# Nanobody mutants against a bacterial DUF4268 domain-containing protein

Target sequence: MGIHQPSPSQASRRPRSRASSTSSSAPALPKLDPSTFLRGVIRRVDEGIPADFPAFHSTAHSYMAQMWSGNKQLHYEAWLRERLAVIEVGLHFEADALTNARLLAAFQARDRAIRRTLGAEVRIESWDKGWARVWEPVELAELDRDFLELIGARVAAYVEALEPVLRAEVPSDVAWTEPRRRR

Starting nanobody, numbered sequentially along the chain: EVQVVESGGGLVQPGGSLRLSCAASGFTFDIYMGLLGWYRQAPGNQHERVAIILRTGSTQYPDSVKGRFTISRDNAKNTGYLQMNSLKSEDTAVYYCATLVIRGGSVSKRYWGQGTQVTVSS

All structures and binding outcomes here are in silico predictions rather than measurements.

Mutant 1. Given R103P in CDR3, the nanobody is expected to fall short of the starting design in binding the target. Proline removes a positive charge and restricts the backbone, but neither version has a reliable pose, so contacts cannot explain the drop. The start remains the incumbent, the best design so far.

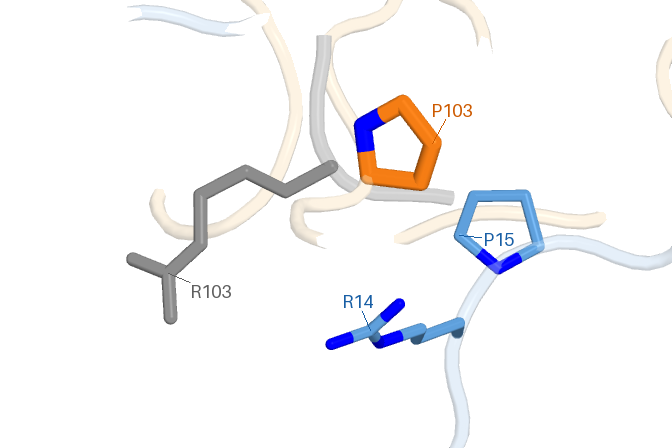
R103P near target R14 and P15, with the old binder overlaid on the new pose, the old side chain gray, the new one orange and target residues blue. Only one of the repeated predictions is pictured each time, with dashes for its possible hydrogen bonds; the text goes by what most predictions agree on, which may be fewer bonds.

Mutant 2. Judged against the incumbent, I102L in CDR3 confers essentially no change in predicted binding. The two hydrophobic side chains differ only in branching, and neither gives a well-defined complex. I102 stays.

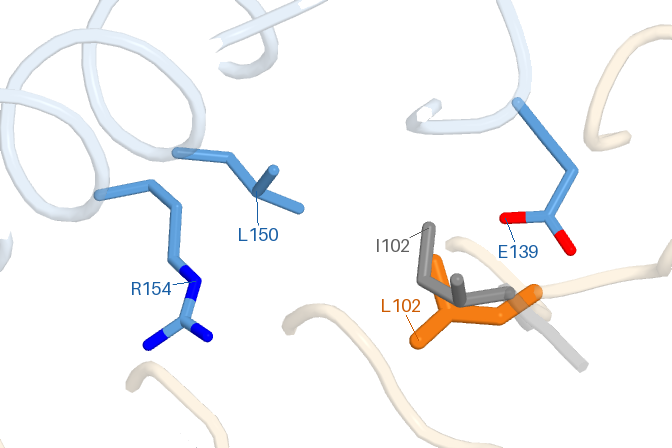
I102L with target E139, L150 and R154.

Mutant 3. V107F in CDR3 yields a binder predicted to grip the target more firmly than the incumbent does. A credible pose appears, with F107 lying against target L140, A141 and E142. The aromatic ring probably covers this target loop better than the short valine can. This mutant becomes the incumbent.

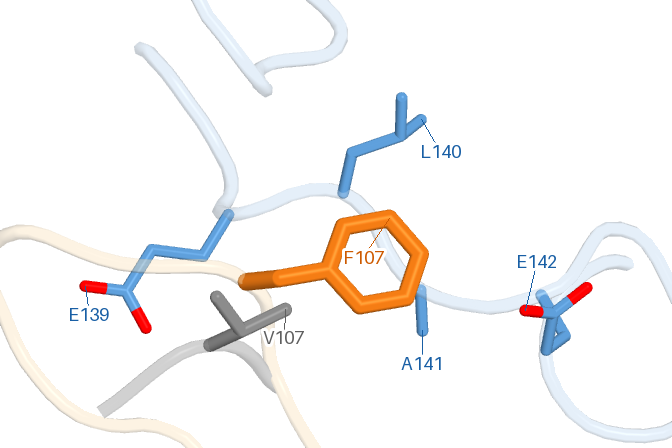
V107F with target E139, L140, A141 and E142.

Mutant 4. Given L35N in CDR1, binding is expected to fall far short of the incumbent's. L35 rests against target D146, whereas the asparagine mutant cannot be placed with confidence. This suggests that the position needs nonpolar bulk, even beside a charged residue. L35 is retained.

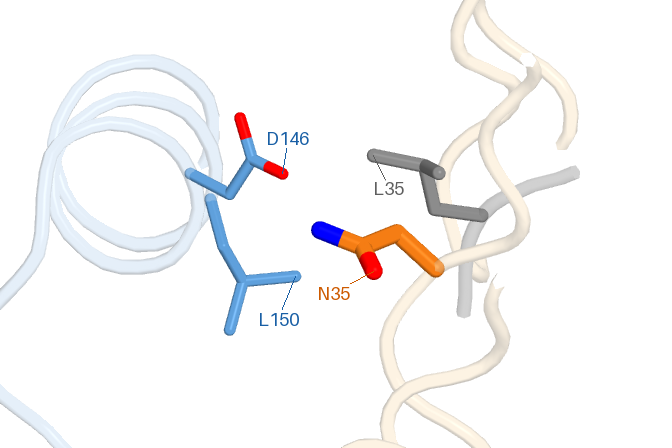
L35N with target D146 and L150.

Mutant 5. Judged against the incumbent, Q60Y in CDR2 confers diminished predicted binding. Q60 contacts target E149 and hydrogen-bonds to it, and with tyrosine the pose becomes uncertain. The rigid ring may fit poorly where the flexible amide sits. Q60 stays.

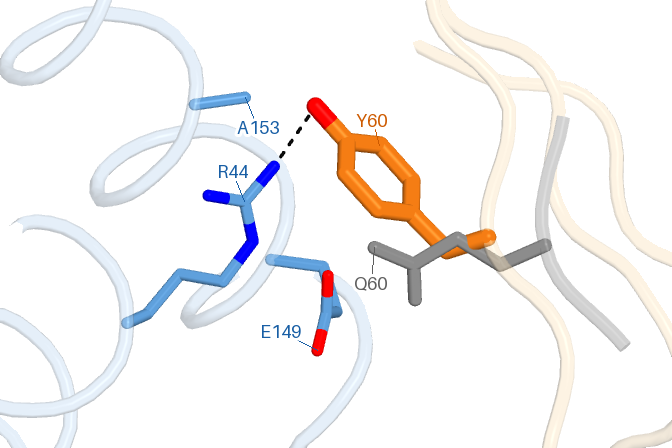
Q60Y with target R44, E149 and A153.

Mutant 6. S106E in CDR3 yields a binder modelled to grip about as firmly as the incumbent. Serine only grazes target E139, and glutamate only grazes target A85 and E139, which may be why the added charge matters little. The pose moves, and binder F107 loses its contact with target E142. The edit is not kept.

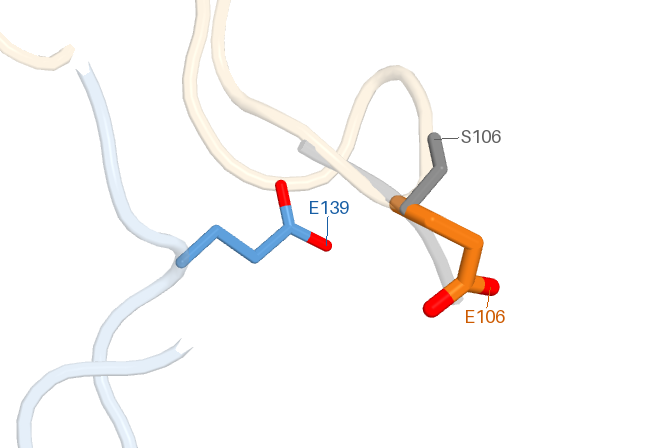
S106E with target E139.

Mutant 7. Given G104R in CDR3, the mutant is expected to surpass the incumbent in binding. The glycine backbone hydrogen-bonds to target E139, while arginine hardly reaches that residue. Binder R103, G105 and S108 also lose hydrogen bonds to it, so the contacts do not explain the gain. Longer-range attraction to this acidic surface is one possibility. G104R is carried forward.

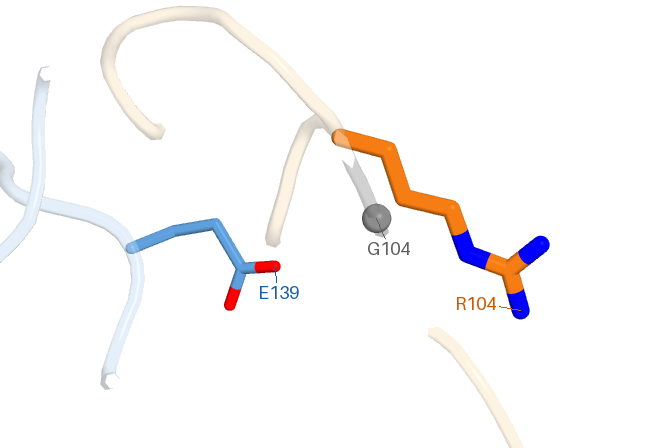
G104R with target E139.

Mutant 8. Judged against the incumbent, the CDR3 reversion F107V confers weaker predicted binding. The ring's packing against target L140 and A141 gives way to an unresolved pose. Valine appears too small here even with R104 in the binder, and F107 stays.

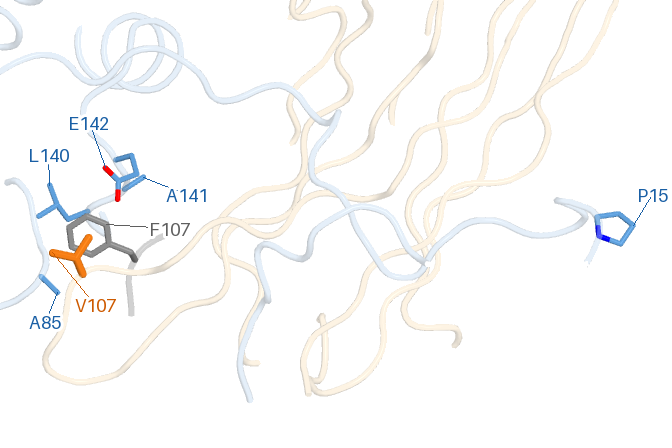
F107V with target P15, A85, L140, A141 and E142.

Mutant 9. S108H in CDR3 yields a binder expected to grip less firmly than the incumbent. S108 touches target A141 and shares a backbone-to-backbone hydrogen bond with target L140. Histidine keeps that bond but, in a shifted pose, trades the A141 contact for packing against target E139 and a hydrogen bond to its backbone. Fitting the ring in may cost more than these contacts return. The edit is dropped.

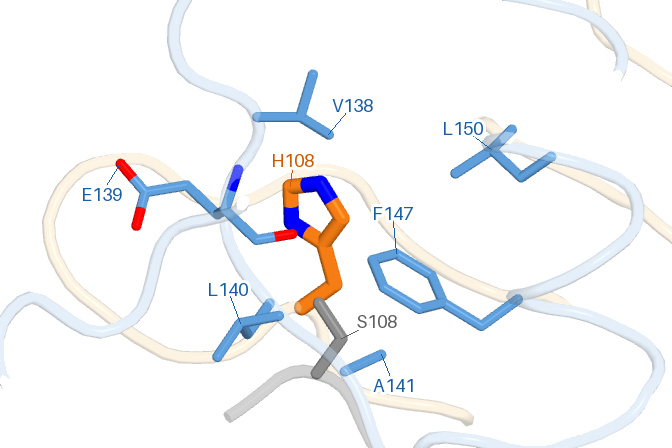
S108H with target V138, E139, L140, A141, F147 and L150.

Mutant 10. Given R103Y in CDR3, the mutant is expected to roughly equal the incumbent in binding. Both residues merely brush target E139, although the pose adjusts and binder G105 regains its backbone hydrogen bond to that glutamate. The charge at 103 seems dispensable, so the earlier proline penalty may reflect backbone restriction. R103 stays.

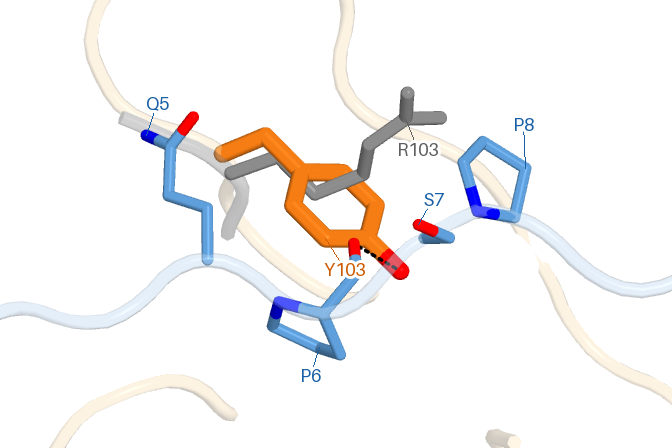
R103Y with target Q5, P6, S7 and P8, the old binder overlaid on the new pose.

Mutant 11. Judged against the incumbent, R110K in CDR3 confers improved predicted binding. Both side chains form salt bridges with target D144 and D146 and lie against the latter. The pose shifts, and the slimmer lysine may sit more comfortably by this acidic pair, but the unchanged contacts leave the cause open. R110K joins the incumbent.

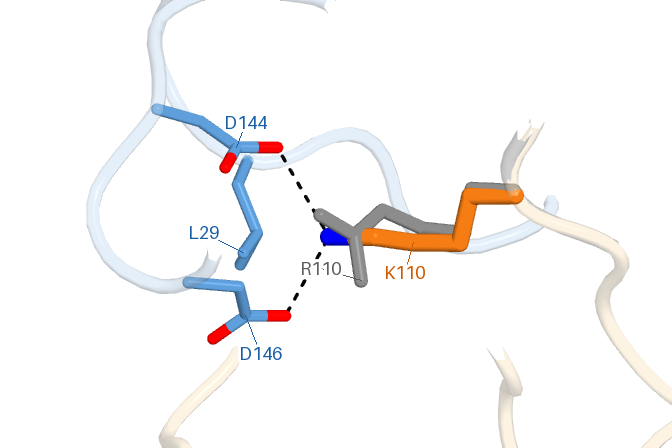
R110K with target L29, D144 and D146, the old binder overlaid on the new pose.

Mutant 12. S108G in CDR3 yields a binder computed to grip more firmly than the incumbent. The main-chain hydrogen bond with target L140 persists, the nanobody resettles, and its G105 gains a backbone hydrogen bond to target E139. Having no side chain plausibly lets the loop follow the target's backbone more closely. S108G is kept.

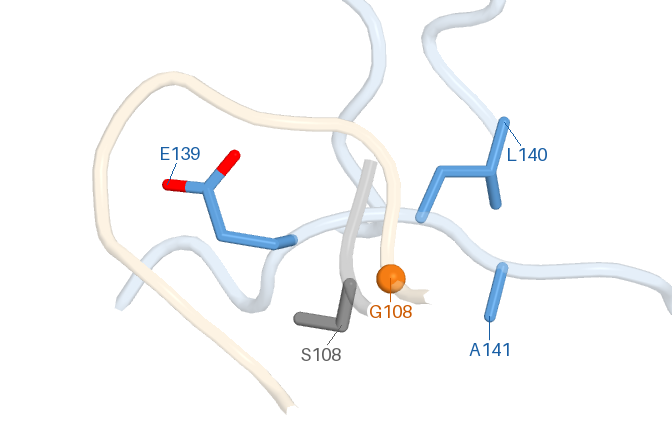
S108G with target E139, L140 and A141.

Mutant 13. Given L54Y in CDR2, binding is expected to fall far below the incumbent's. Leucine sits against E149 and L150 on a target helix, while tyrosine hydrogen-bonds to E149 and swaps L150 for A153. Elsewhere, binder R49 gains a salt bridge to target E149, and binder L100 and I102 pick up target F147 and L150. However, binder Y39, I52 and L100 lose their packing with target L29, D146 and A141, respectively. The larger ring seems to disturb the fit across the interface. L54 stays.

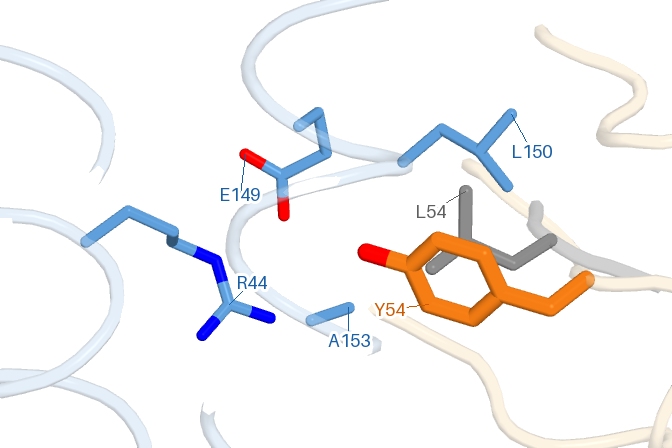
L54Y with target R44, E149, L150 and A153.

Mutant 14. Judged against the incumbent, F107R in CDR3 confers about the same predicted binding. Arginine keeps the contact with target L140, gives up A141 and E142, and forms a salt bridge with target E82. Binder Q60 also regains its packing and hydrogen bond with target E149. These gains may offset the loss of the ring. The incumbent keeps F107.

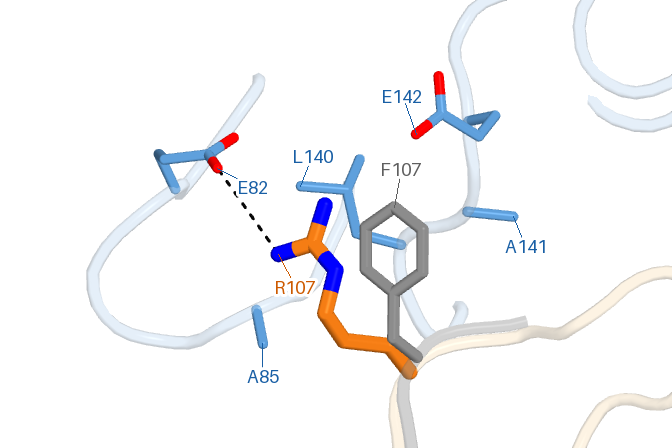
F107R with target E82, A85, L140, A141 and E142.

Mutant 15. S106K in CDR3 yields a binder predicted to hold the target about as firmly as the incumbent does. Serine and lysine both make only glancing contact with target E139 and L140. Since glutamate is also tolerated, the position looks peripheral. S106 stays.

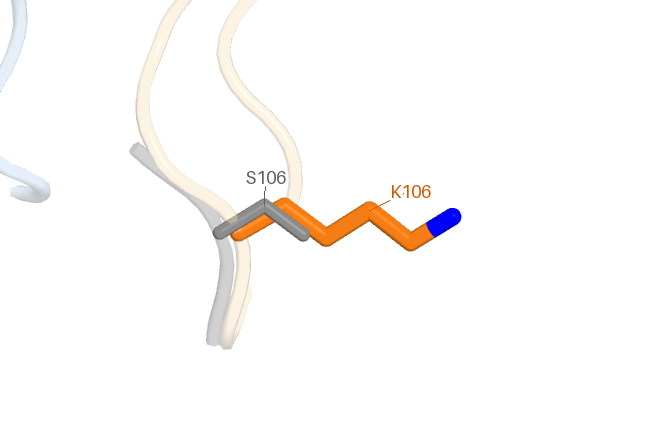
S106K, with no target residue close enough to be drawn.

Mutant 16. Given G108Y in CDR3, the mutant is expected to bind far more weakly than the incumbent. Tyrosine reaches target V138 and L150, but the backbone bond with target L140 disappears. In the altered pose, binder L35 and Q60 gain contacts with target E149, and binder L100 moves from target A141 to D146. Binder I52 and I102 come away from target D146 and E139, respectively. As with histidine, bulk at 108 probably displaces the loop. G108 stays.

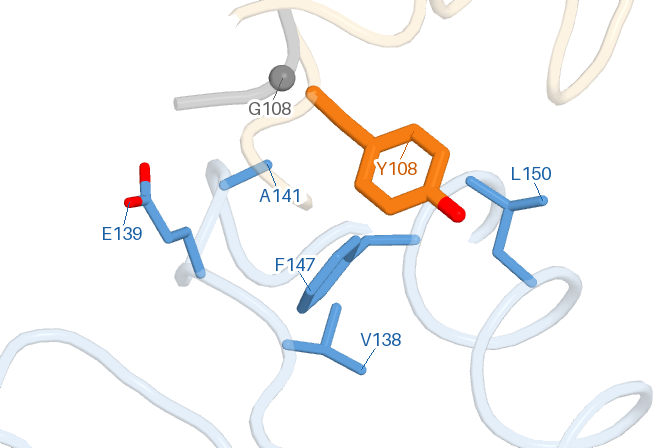
G108Y with target V138, E139, A141, F147 and L150, the old binder overlaid on the new pose.

The best design overall is mutant 12, which carries G104R, V107F, S108G and R110K. It has a confidently modelled interface and is predicted to bind far better than the start.

Final sequence: EVQVVESGGGLVQPGGSLRLSCAASGFTFDIYMGLLGWYRQAPGNQHERVAIILRTGSTQYPDSVKGRFTISRDNAKNTGYLQMNSLKSEDTAVYYCATLVIRRGSFGKKYWGQGTQVTVSS

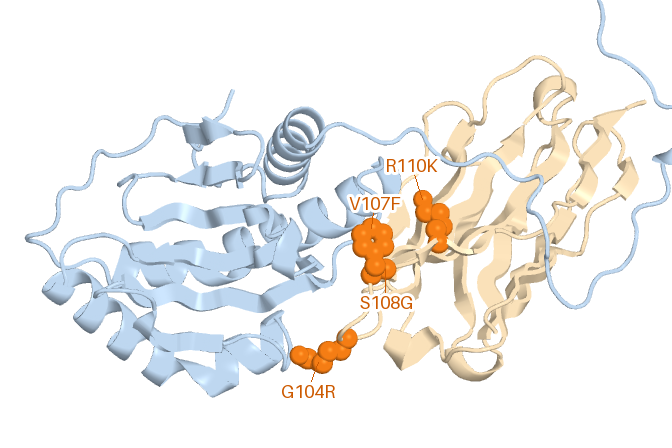
The whole final complex, with the target pale blue, the binder pale orange and the side chains that differ from the start as orange spheres.

Against this target, the predictions favor a CDR3 that runs closely along target E139 to E142. Binder position 107 needs a side chain large enough to pack against target L140, with phenylalanine and arginine both serving and valine falling short. Position 108 bonds to the same residue through its backbone and does best as glycine. Position 110 offers a positive charge to target D144 and D146, with lysine preferred to arginine. Arginine is favored over glycine at 104 for unclear reasons, while 106 accepts either charge.

On the target helix bearing D146, E149 and L150, the predictions favor leucine at binder positions 35 and 54. Several unedited binder residues also support the modelled interface, though their preferences are untested: Y39, R49 and I52 engage target D146, while H47, Y96 and W112 together cover target A26, P27 and L29. The edits most worth avoiding are asparagine at 35 and tyrosine at 54 or 108, followed by histidine at 108, tyrosine at 60 and proline at 103.